Mutating a minibinder against a DUF1508 domain-containing protein

The target was a DUF1508 domain-containing protein from Gammaproteobacteria.

Target sequence: MAARYVLSRSGSQFHFVLKAGNNEIILQGERYTTKQNALSGIASVRANSLYEDRYLLKNAVNGQPMFNLMAANGLVIGTSETYTSAGARENAIRSVMTNGPEAPIDDQS

Starting minibinder sequence: NLSPEEKEKLKKKYGAKYIEVVNVDLEELFEQLEDQYERLLENKSSYEYAGSDDILLMVIRFSGKKKYIKKIRELKLKIAKIYGINLKIVFIPQ

Structure prediction before any mutation:
Amino acid sequence: MAARYVLSRSGSQFHFVLKAGNNEIILQGERYTTKQNALSGIASVRANSLYEDRYLLKNAVNGQPMFNLMAANGLVIGTSETYTSAGARENAIRSVMTNGPEAPIDDQS
Amino acid sequence: NLSPEEKEKLKKKYGAKYIEVVNVDLEELFEQLEDQYERLLENKSSYEYAGSDDILLMVIRFSGKKKYIKKIRELKLKIAKIYGINLKIVFIPQ
């Protein structure tokens, strides 16, 4: 399998996820009212995923590590799942940094 | 830009564990935040995560009209609550 952005519909809205080569979801995009805005969201993730300082580290209530990806203007543009350790979170961040800039779009919308 | 020493000074002042410095035009940021907030309200259950006690300080270095500052602060705090981010904001003119 290859890393890819999977763009899909959820009701009247558009949503994307970034999948790694092992088919794991490594980043969930925001939800958008138009396909054009969802595509712009993917472009924003491509541009910002290169920079380690765009990843906001945090924990869920149960203590599990997670992160957000932010654009240069401070908007949240992506959200991770929760992980069992900080190390697992770091691996996922590295995967987003590796795959985010160039992964093709699999348009299922 | 802020130096590493300036960032540490601000982090200590606000009790922040994290600091982000952004450079924005206020009208552009306001429009993007309005759009983001509306989308989040439509999908609130998808984005409600557990909160964090760790404080993020966002330093907004801005251009444009100061009239947007209050609106931006209100929107950023509402959005931060949805994402479970403990946010403090400082505005600095560019």
């Amino acid at each position: 399998m290859a890393a890819r952005y999977v763009l899909s519909r959820s009701g009247s809205q558009f949503h994307f996820v970034l999948k790694a080569g092992n088919n794991e979801i490594i980043l969930q995009g925001e939800r958008y009212t138009t396909k054009q805005n969802a595509l712009s969201g993917i472009a924003s993730v491509r541009a910002n995923s290169l920079y380690e300082d765009r990843y906001l580290l945090k924990n869920a209530v149960n203590g599990q590590p997670m992160f957000n990806l932010m654009a240069a203007n401070g908007l949240v543009i992506g959200t991770s799942e929760t992980y069992t350790s900080a190390g697992a979170r770091e691996n996922a961040i590295r995967s987003v940094m590796t795959n985010g800039p160039e992964a093709p779009i699999d348009d299922q919308s | 830009n802020l130096s590493p020493e300036e960032k540490e000074k601000l982090k200590k002042k606000y009790g922040a564990k994290y600091i982000e410095v952004v450079n924005v035009d206020l009208e552009e940021l306001f429009e993007q935040l309005e759009d983001q907030y509306e989308r989040l309200l439509e999908n609130k259950s998808s984005y409600e995560y557990a909160g964090s006690d760790d404080i993020l300080l966002m330093v907004i270095r801005f251009s444009g009209k100061k009239k947007y500052i209050k609106k931006i602060r209100e929107l950023k705090l509402k959005i931060a609550k949805i994402y479970g981010i403990n946010l403090k904001i400082v505005f600095i003119p560019q």

All structures and binding effects described here were predicted by computation, not measured in experiments.

1. The first trial applied Gln32Trp/Leu40Tyr/Tyr83Val to the starting binder, and the variant was predicted to bind far worse. Binder Gln32 had hydrogen-bonded to target Asn73, and binder Leu40 had grazed target Glu30. Binder Tyr83 had lain against target Val76, hydrogen-bonding to target Glu30 and, through its own backbone, to target Lys58. The variant could not be placed reliably on the target, and no single mutation could be blamed. The starting design remained the parent sequence, the best so far and the basis for the next trial.

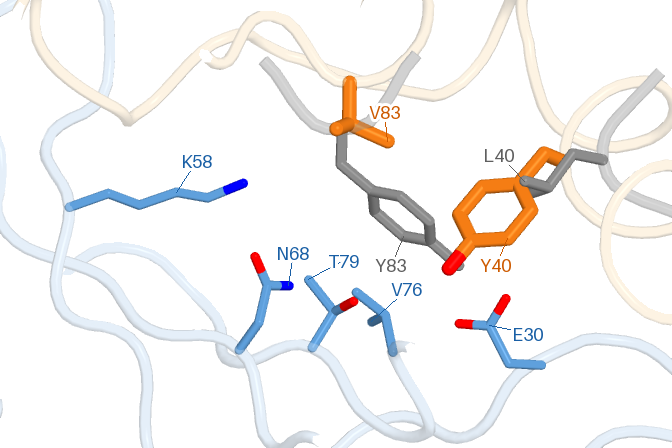
Tyr83Val and Leu40Tyr overlaid on the parent pose near target Glu30, Lys58 and Val76, with old side chains gray, new ones orange and target residues blue. Each close-up shows one of several predicted models, with close polar atoms joined by dashes; some don't hold up in repeat predictions, and the text doesn't count them.

2. For Tyr18Arg/Leu33Phe/Ala50Gly, the predicted effect was strongly negative. Tyr18, on the binder's first strand, had rested on target Leu56. Binder Leu33 had met target Leu75, and binder Ala50 had sat against target Ala60 and Val61. No dependable complex emerged to show what became of these nonpolar contacts.

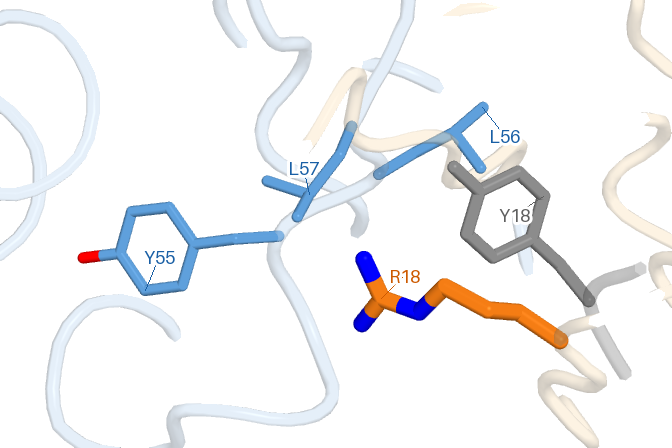
Tyr18Arg overlaid on the parent pose, beside target Tyr55, Leu56 and Leu57.

3. Gln36Trp/Ala50Val/Ile85His was expected to reduce affinity sharply. Binder Gln36 had hydrogen-bonded to the backbone of target Val76, while the binder's loop residues Ala50 and Ile85 had made nonpolar contacts, the latter with target Leu56. Larger side chains may have crowded these sites, but the variant's position was too uncertain to tell.

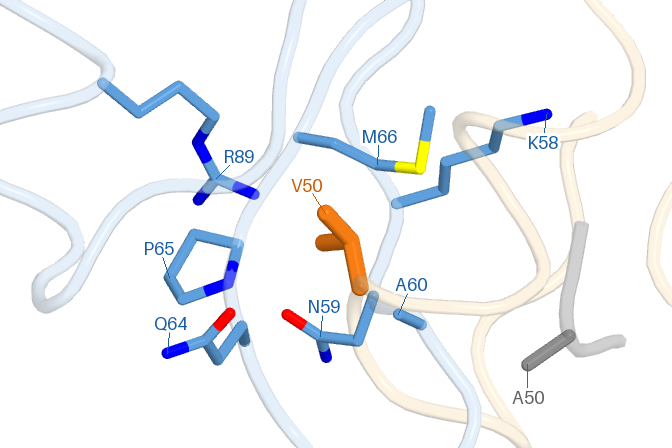
Ala50Val overlaid on the parent pose, near target Lys58, Ala60 and Met66.

4. With Tyr18Phe/Val24His/Tyr47His, the design was predicted to bind much worse. Besides the Tyr18 contact, the binder had used Val24 to touch target Asn73, and Tyr47 to lean on target Glu30 and hydrogen-bond to the backbone of target Arg31. Again there was no trustworthy arrangement in which to examine the replacements.

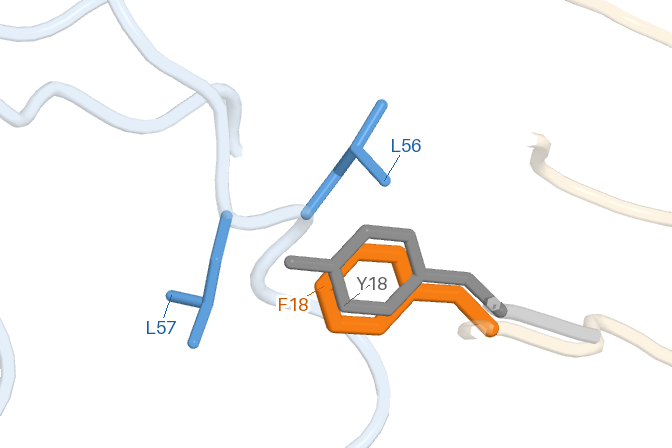
Tyr18Phe beside target Leu56 and Leu57.

5. Tyr18Arg alone was predicted to bind better, and this variant became the parent sequence. Arginine kept the contact with target Leu56 and added hydrogen bonds to the backbone of target Asp53 and Tyr55. Its long stem can lie on a nonpolar surface while its positive tip reaches carbonyl oxygens, which may have helped. The loss in trial 2 therefore probably involved the accompanying mutations.

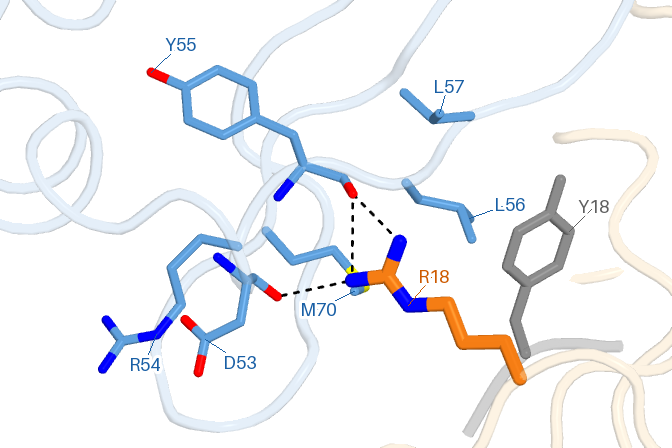
Tyr18Arg with target Asp53, Tyr55 and Leu56.

6. Leu40His/Asn43Val/Tyr49Met had a large negative predicted effect. Binder Asn43 had hydrogen-bonded to target Gln13 and touched target Arg31, but neither its valine replacement nor the binder's new His40 made a lasting contact. Binder Tyr49 had covered target Met66 and Thr79, whereas methionine reached only the former. The binder also shifted on the target, further obscuring each mutation's share.

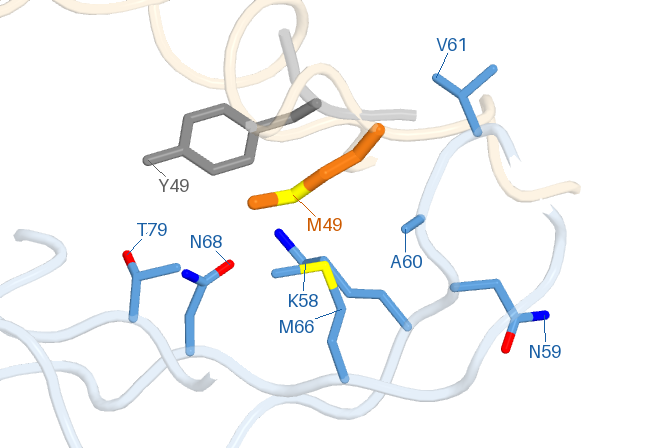
Tyr49Met near target Val61, Met66 and Thr79.

7. Glu20Lys, on the binder's first strand, was expected to enhance affinity greatly and joined Tyr18Arg in the parent sequence. Both side chains lay against target Met70, but lysine also hydrogen-bonded to the backbone of target Asp53. Removing a negative charge near that aspartate plausibly eased repulsion. Elsewhere, target Glu30 gained a hydrogen bond from binder Gln36 and a salt bridge with binder Arg39, while binder Arg18 lost its bond to target Asp53 and its packing against target Leu56.

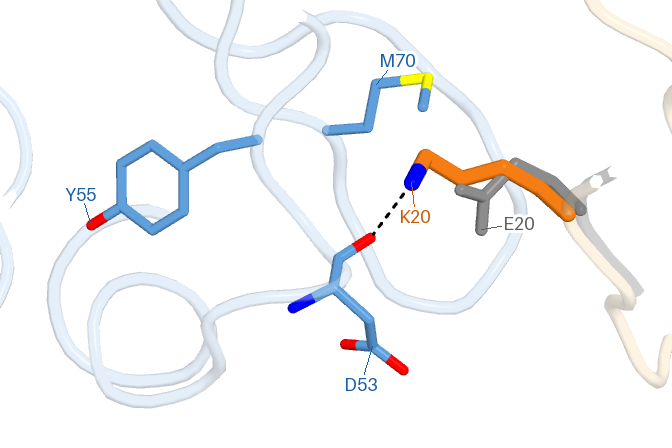
Glu20Lys with target Asp53, Tyr55 and Met70.

8. Leu29Tyr, in the binder's second helix, was predicted to bind about as well as the parent sequence and was not kept. Leucine had only brushed target Asn73 and Leu75, whereas tyrosine settled against both and hydrogen-bonded to the asparagine's backbone. Losses may have offset this gain, since binder Val24 left target Asn73 and binder Gln36 left target Glu30 and Leu75.

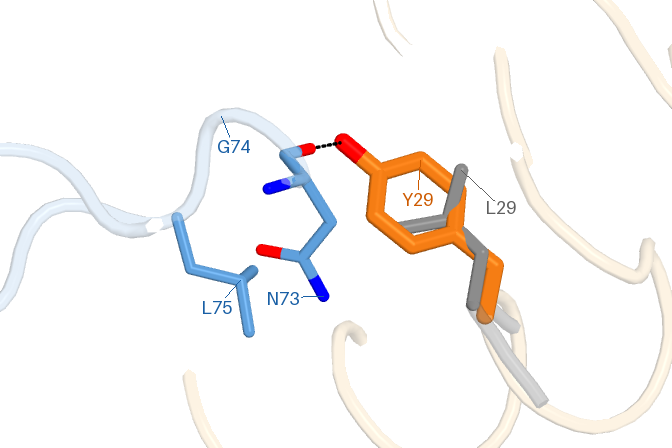
Leu29Tyr beside target Asn73, Gly74 and Leu75.

9. The predicted effect of Lys20Met/Arg39Gly/Asn43Gly was negative. Methionine spread over target Met70, Ala72 and Gly74 but gave up the backbone bond to target Asp53. The glycines hardly reached the target, and binder Arg39's salt bridge with target Glu30 and contact with target Tyr32 disappeared. Glycine also tends to destabilize helices, so the binder's second helix may have loosened.

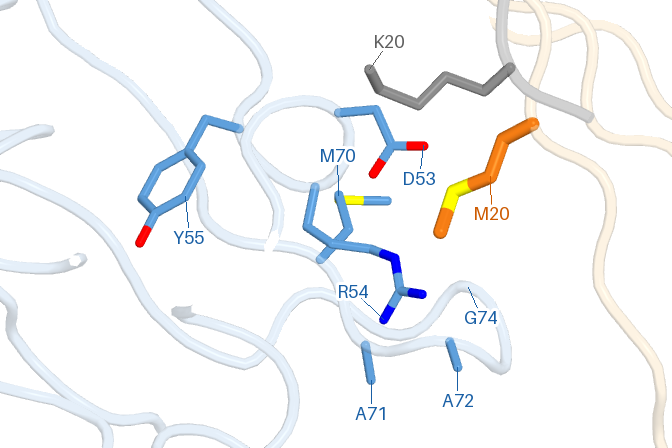
Lys20Met among target Asp53, Met70, Ala72 and Gly74.

10. Lys20Tyr/Leu41Glu/Ile85Met was expected to enhance affinity, and all three mutations entered the parent sequence. Binder Tyr20 lay across target Arg54, Met70 and Gly74 and hydrogen-bonded to the backbone of target Ala71 instead of Asp53, a role suited to a broad ring with a polar tip. Binder Met85 met target Asn68 and Val76, where isoleucine had met target Leu56. Binder position 41 made no persistent contact in either form. Target Glu30 exchanged its bonds with binder Gln36 and Arg39 for one with binder Tyr47, and binder Tyr49 gained a backbone-to-backbone hydrogen bond with target Val61. The credit belonged to the combination.

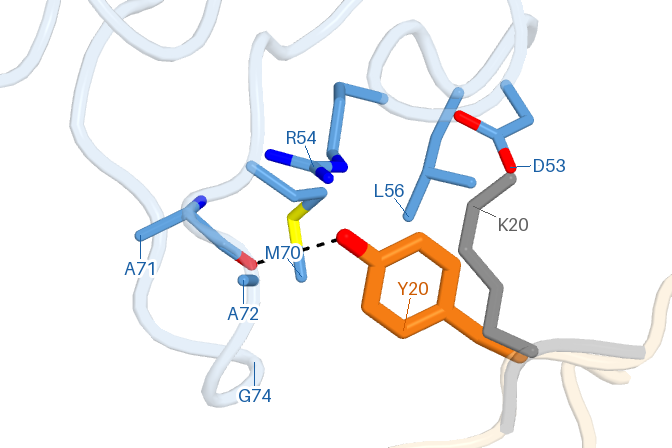
Lys20Tyr among target Arg54, Met70, Ala71 and Gly74.

11. The Gln32Tyr/Ser46Gln/Tyr49Leu variant was predicted to bind far worse. Binder Tyr49 had contacted target Met66 and Thr82 and hydrogen-bonded to the backbones of target Val61 and Ser80, while leucine merely skimmed that valine. Binder position 32 traded its hydrogen bond to target Asn73 for packing against target Leu75. A new bond from binder Gln46 to target Arg31 apparently could not compensate.

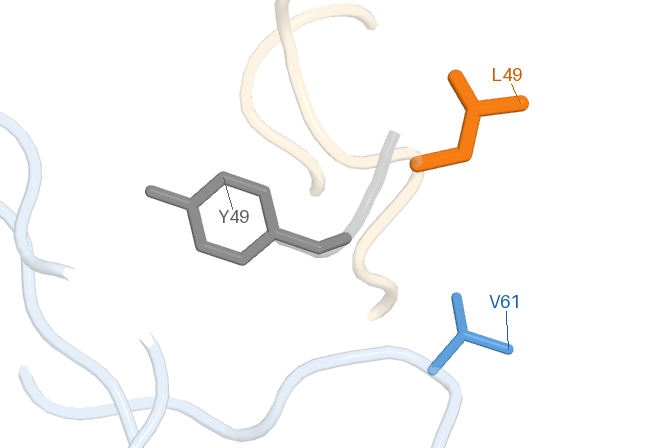
Tyr49Leu near target Val61, with the parent binder overlaid on the new pose.

12. Leu29Lys was expected to reduce affinity severely. No reliable binding geometry remained, although leucine had scarcely touched target Asn73 and Leu75. Such light contacts did not explain the loss; perhaps the leucine supported the binder's own fold in a way a charged residue could not.

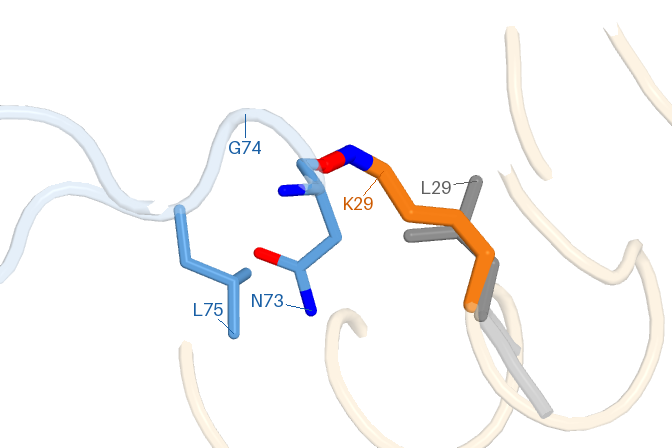
Leu29Lys beside target Asn73, Gly74 and Leu75.

13. For Tyr83Glu, in the binder's third helix, the predicted effect was strongly negative. Glutamate preserved the backbone's bond to target Lys58 and the contact with target Val76, but lost tyrosine's hydrogen bond and packing with target Glu30. Binder Tyr47 also lost its bond to that glutamate, and renewed bonds from binder Gln36 and Arg39 did not make up the difference. An acid probably fitted poorly near another acid.

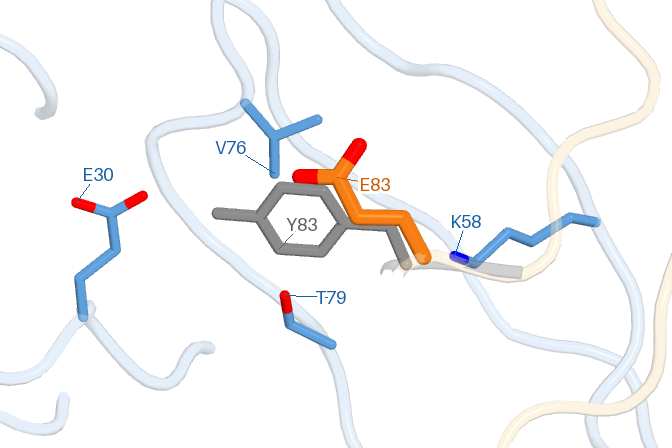
Tyr83Glu with target Glu30, Lys58, Val76 and Thr79.

14. Leu29Gly was predicted to bind far worse. As with lysine, the variant found no convincing position on the target. Since tyrosine had been tolerated, this binder site seemed to need a bulky, largely nonpolar side chain, possibly to hold its helix in place.

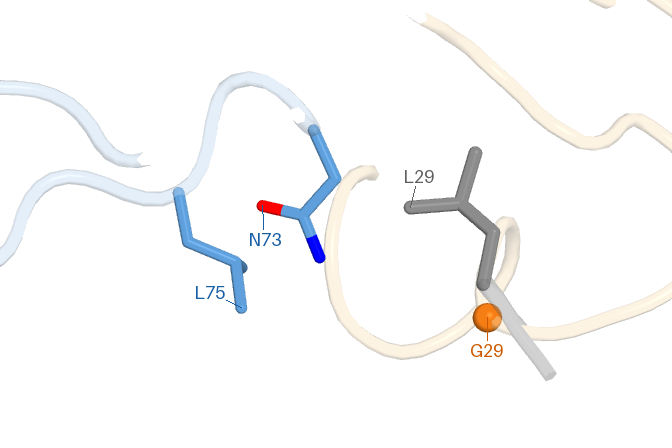
Leu29Gly beside target Asn73 and Leu75.

15. Arg18Tyr, a return to the starting residue, was expected to reduce affinity. By now binder Arg18 only grazed target Tyr55, Leu56 and Leu57, whereas tyrosine rested against the last of these, so contacts did not account for the result. Arginine's advantage had outlasted the hydrogen bonds of trial 5, suggesting that its charge might matter.

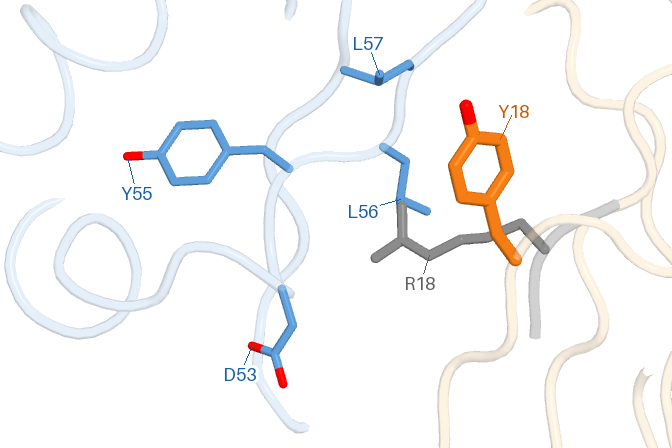
Arg18Tyr with target Asp53, Tyr55, Leu56 and Leu57.

16. Arg18Tyr/Tyr49Leu/Ser63Lys had a large negative predicted effect. Binder position 63 had no stable target contact before or after. Binder Leu49 again retained only a faint touch on target Val61, and binder Tyr47 lost its hold on target Glu30 and Thr79. The drop exceeded that of Arg18Tyr alone, casting suspicion on Tyr49Leu without isolating it.

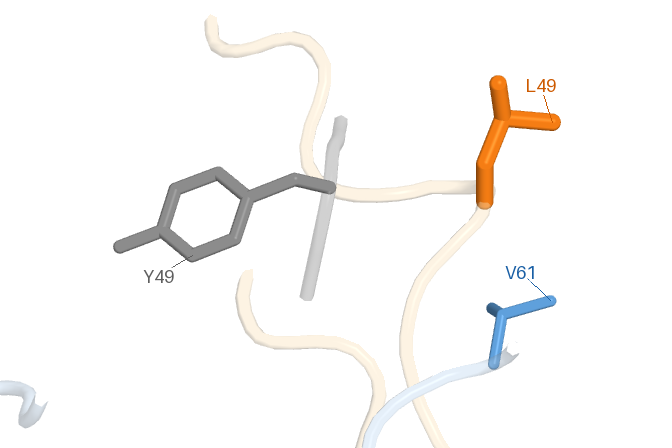
Tyr49Leu beside target Val61, with the parent binder superimposed on the new pose.

17. With Met58Leu, on the binder's second strand, the design was predicted to bind much worse. Methionine had lain on target Gly74, but leucine made no sustained contact. Despite some new packing elsewhere, hydrogen bonds from binder Tyr47 to target Glu30 and from binder Tyr49 to target Val61 vanished. Glycine offers no side chain to meet, so methionine's longer, unbranched reach may have been needed.

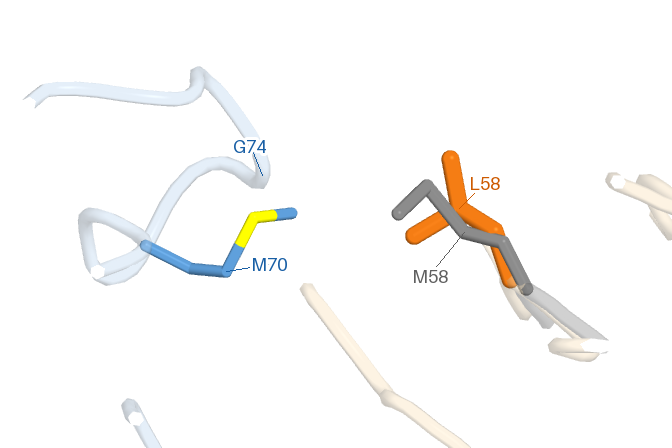
Met58Leu near target Met70 and Gly74.

18. Gln36Val/Asn43His/Gly84Glu was expected to reduce affinity greatly. Binder Val36 still touched target Leu75 but could not reproduce glutamine's bond to the backbone of target Val76. Likewise, binder His43 stayed against target Arg31 without bonding to target Gln13. Binder Gly84 had brushed target Lys58, and glutamate found no regular partner there. Lost hydrogen bonds, including those of binder Glu42 and Tyr47, offered a plausible explanation.

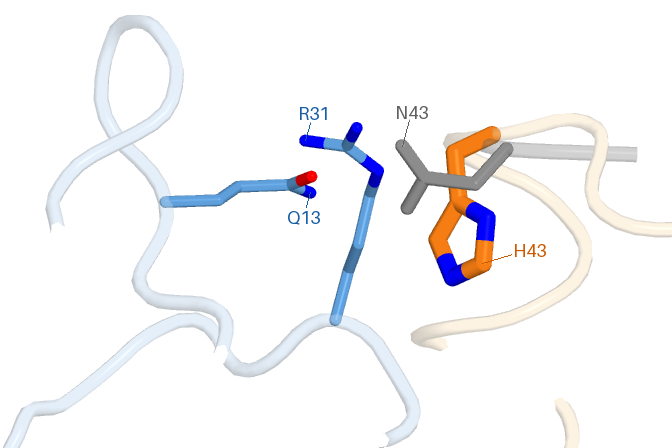
Asn43His with target Gln13 and Arg31.

The best design overall came from trial 10. It carried Tyr18Arg/Glu20Tyr/Leu41Glu/Ile85Met relative to the starting binder and was predicted to bind far better.

Final sequence: NLSPEEKEKLKKKYGAKRIYVVNVDLEELFEQLEDQYERLEENKSSYEYAGSDDILLMVIRFSGKKKYIKKIRELKLKIAKIYGMNLKIVFIPQ

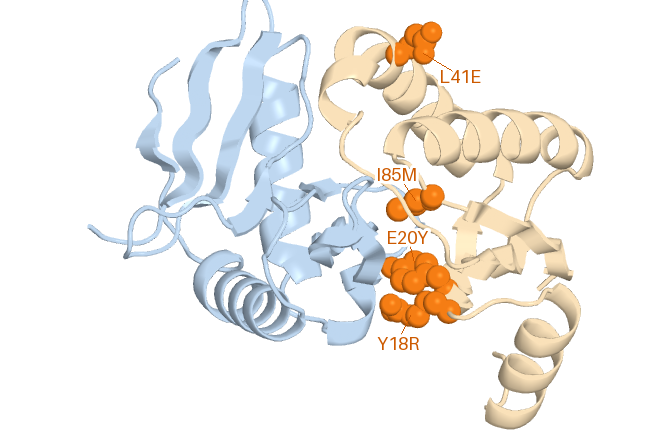
The final complex, with the target pale blue, the binder pale orange and the side chains that differ from the start as orange spheres.

Against this target, the predictions favored arginine over tyrosine at binder position 18. At binder position 20 they favored a non-acidic side chain able to cover target Met70 and hydrogen-bond to nearby backbone: lysine, or tyrosine in the company of binder Glu41 and Met85. Single mutations also supported keeping the binder's Tyr83 against target Glu30, its long Met58 over target Gly74, and a bulky, mostly nonpolar residue at its position 29.

Less directly, combined mutations pointed to the binder's Tyr49, which joined ring packing with hydrogen bonds to the target backbone, and to the polar face of its second helix, formed by Gln32, Gln36, Arg39, Asn43 and Tyr47. The predictions disfavored glutamate at binder positions 20 and 83, lysine or glycine at 29, leucine at 58, and combinations that replaced the binder's Tyr49 or stripped hydrogen-bonding groups from that helix.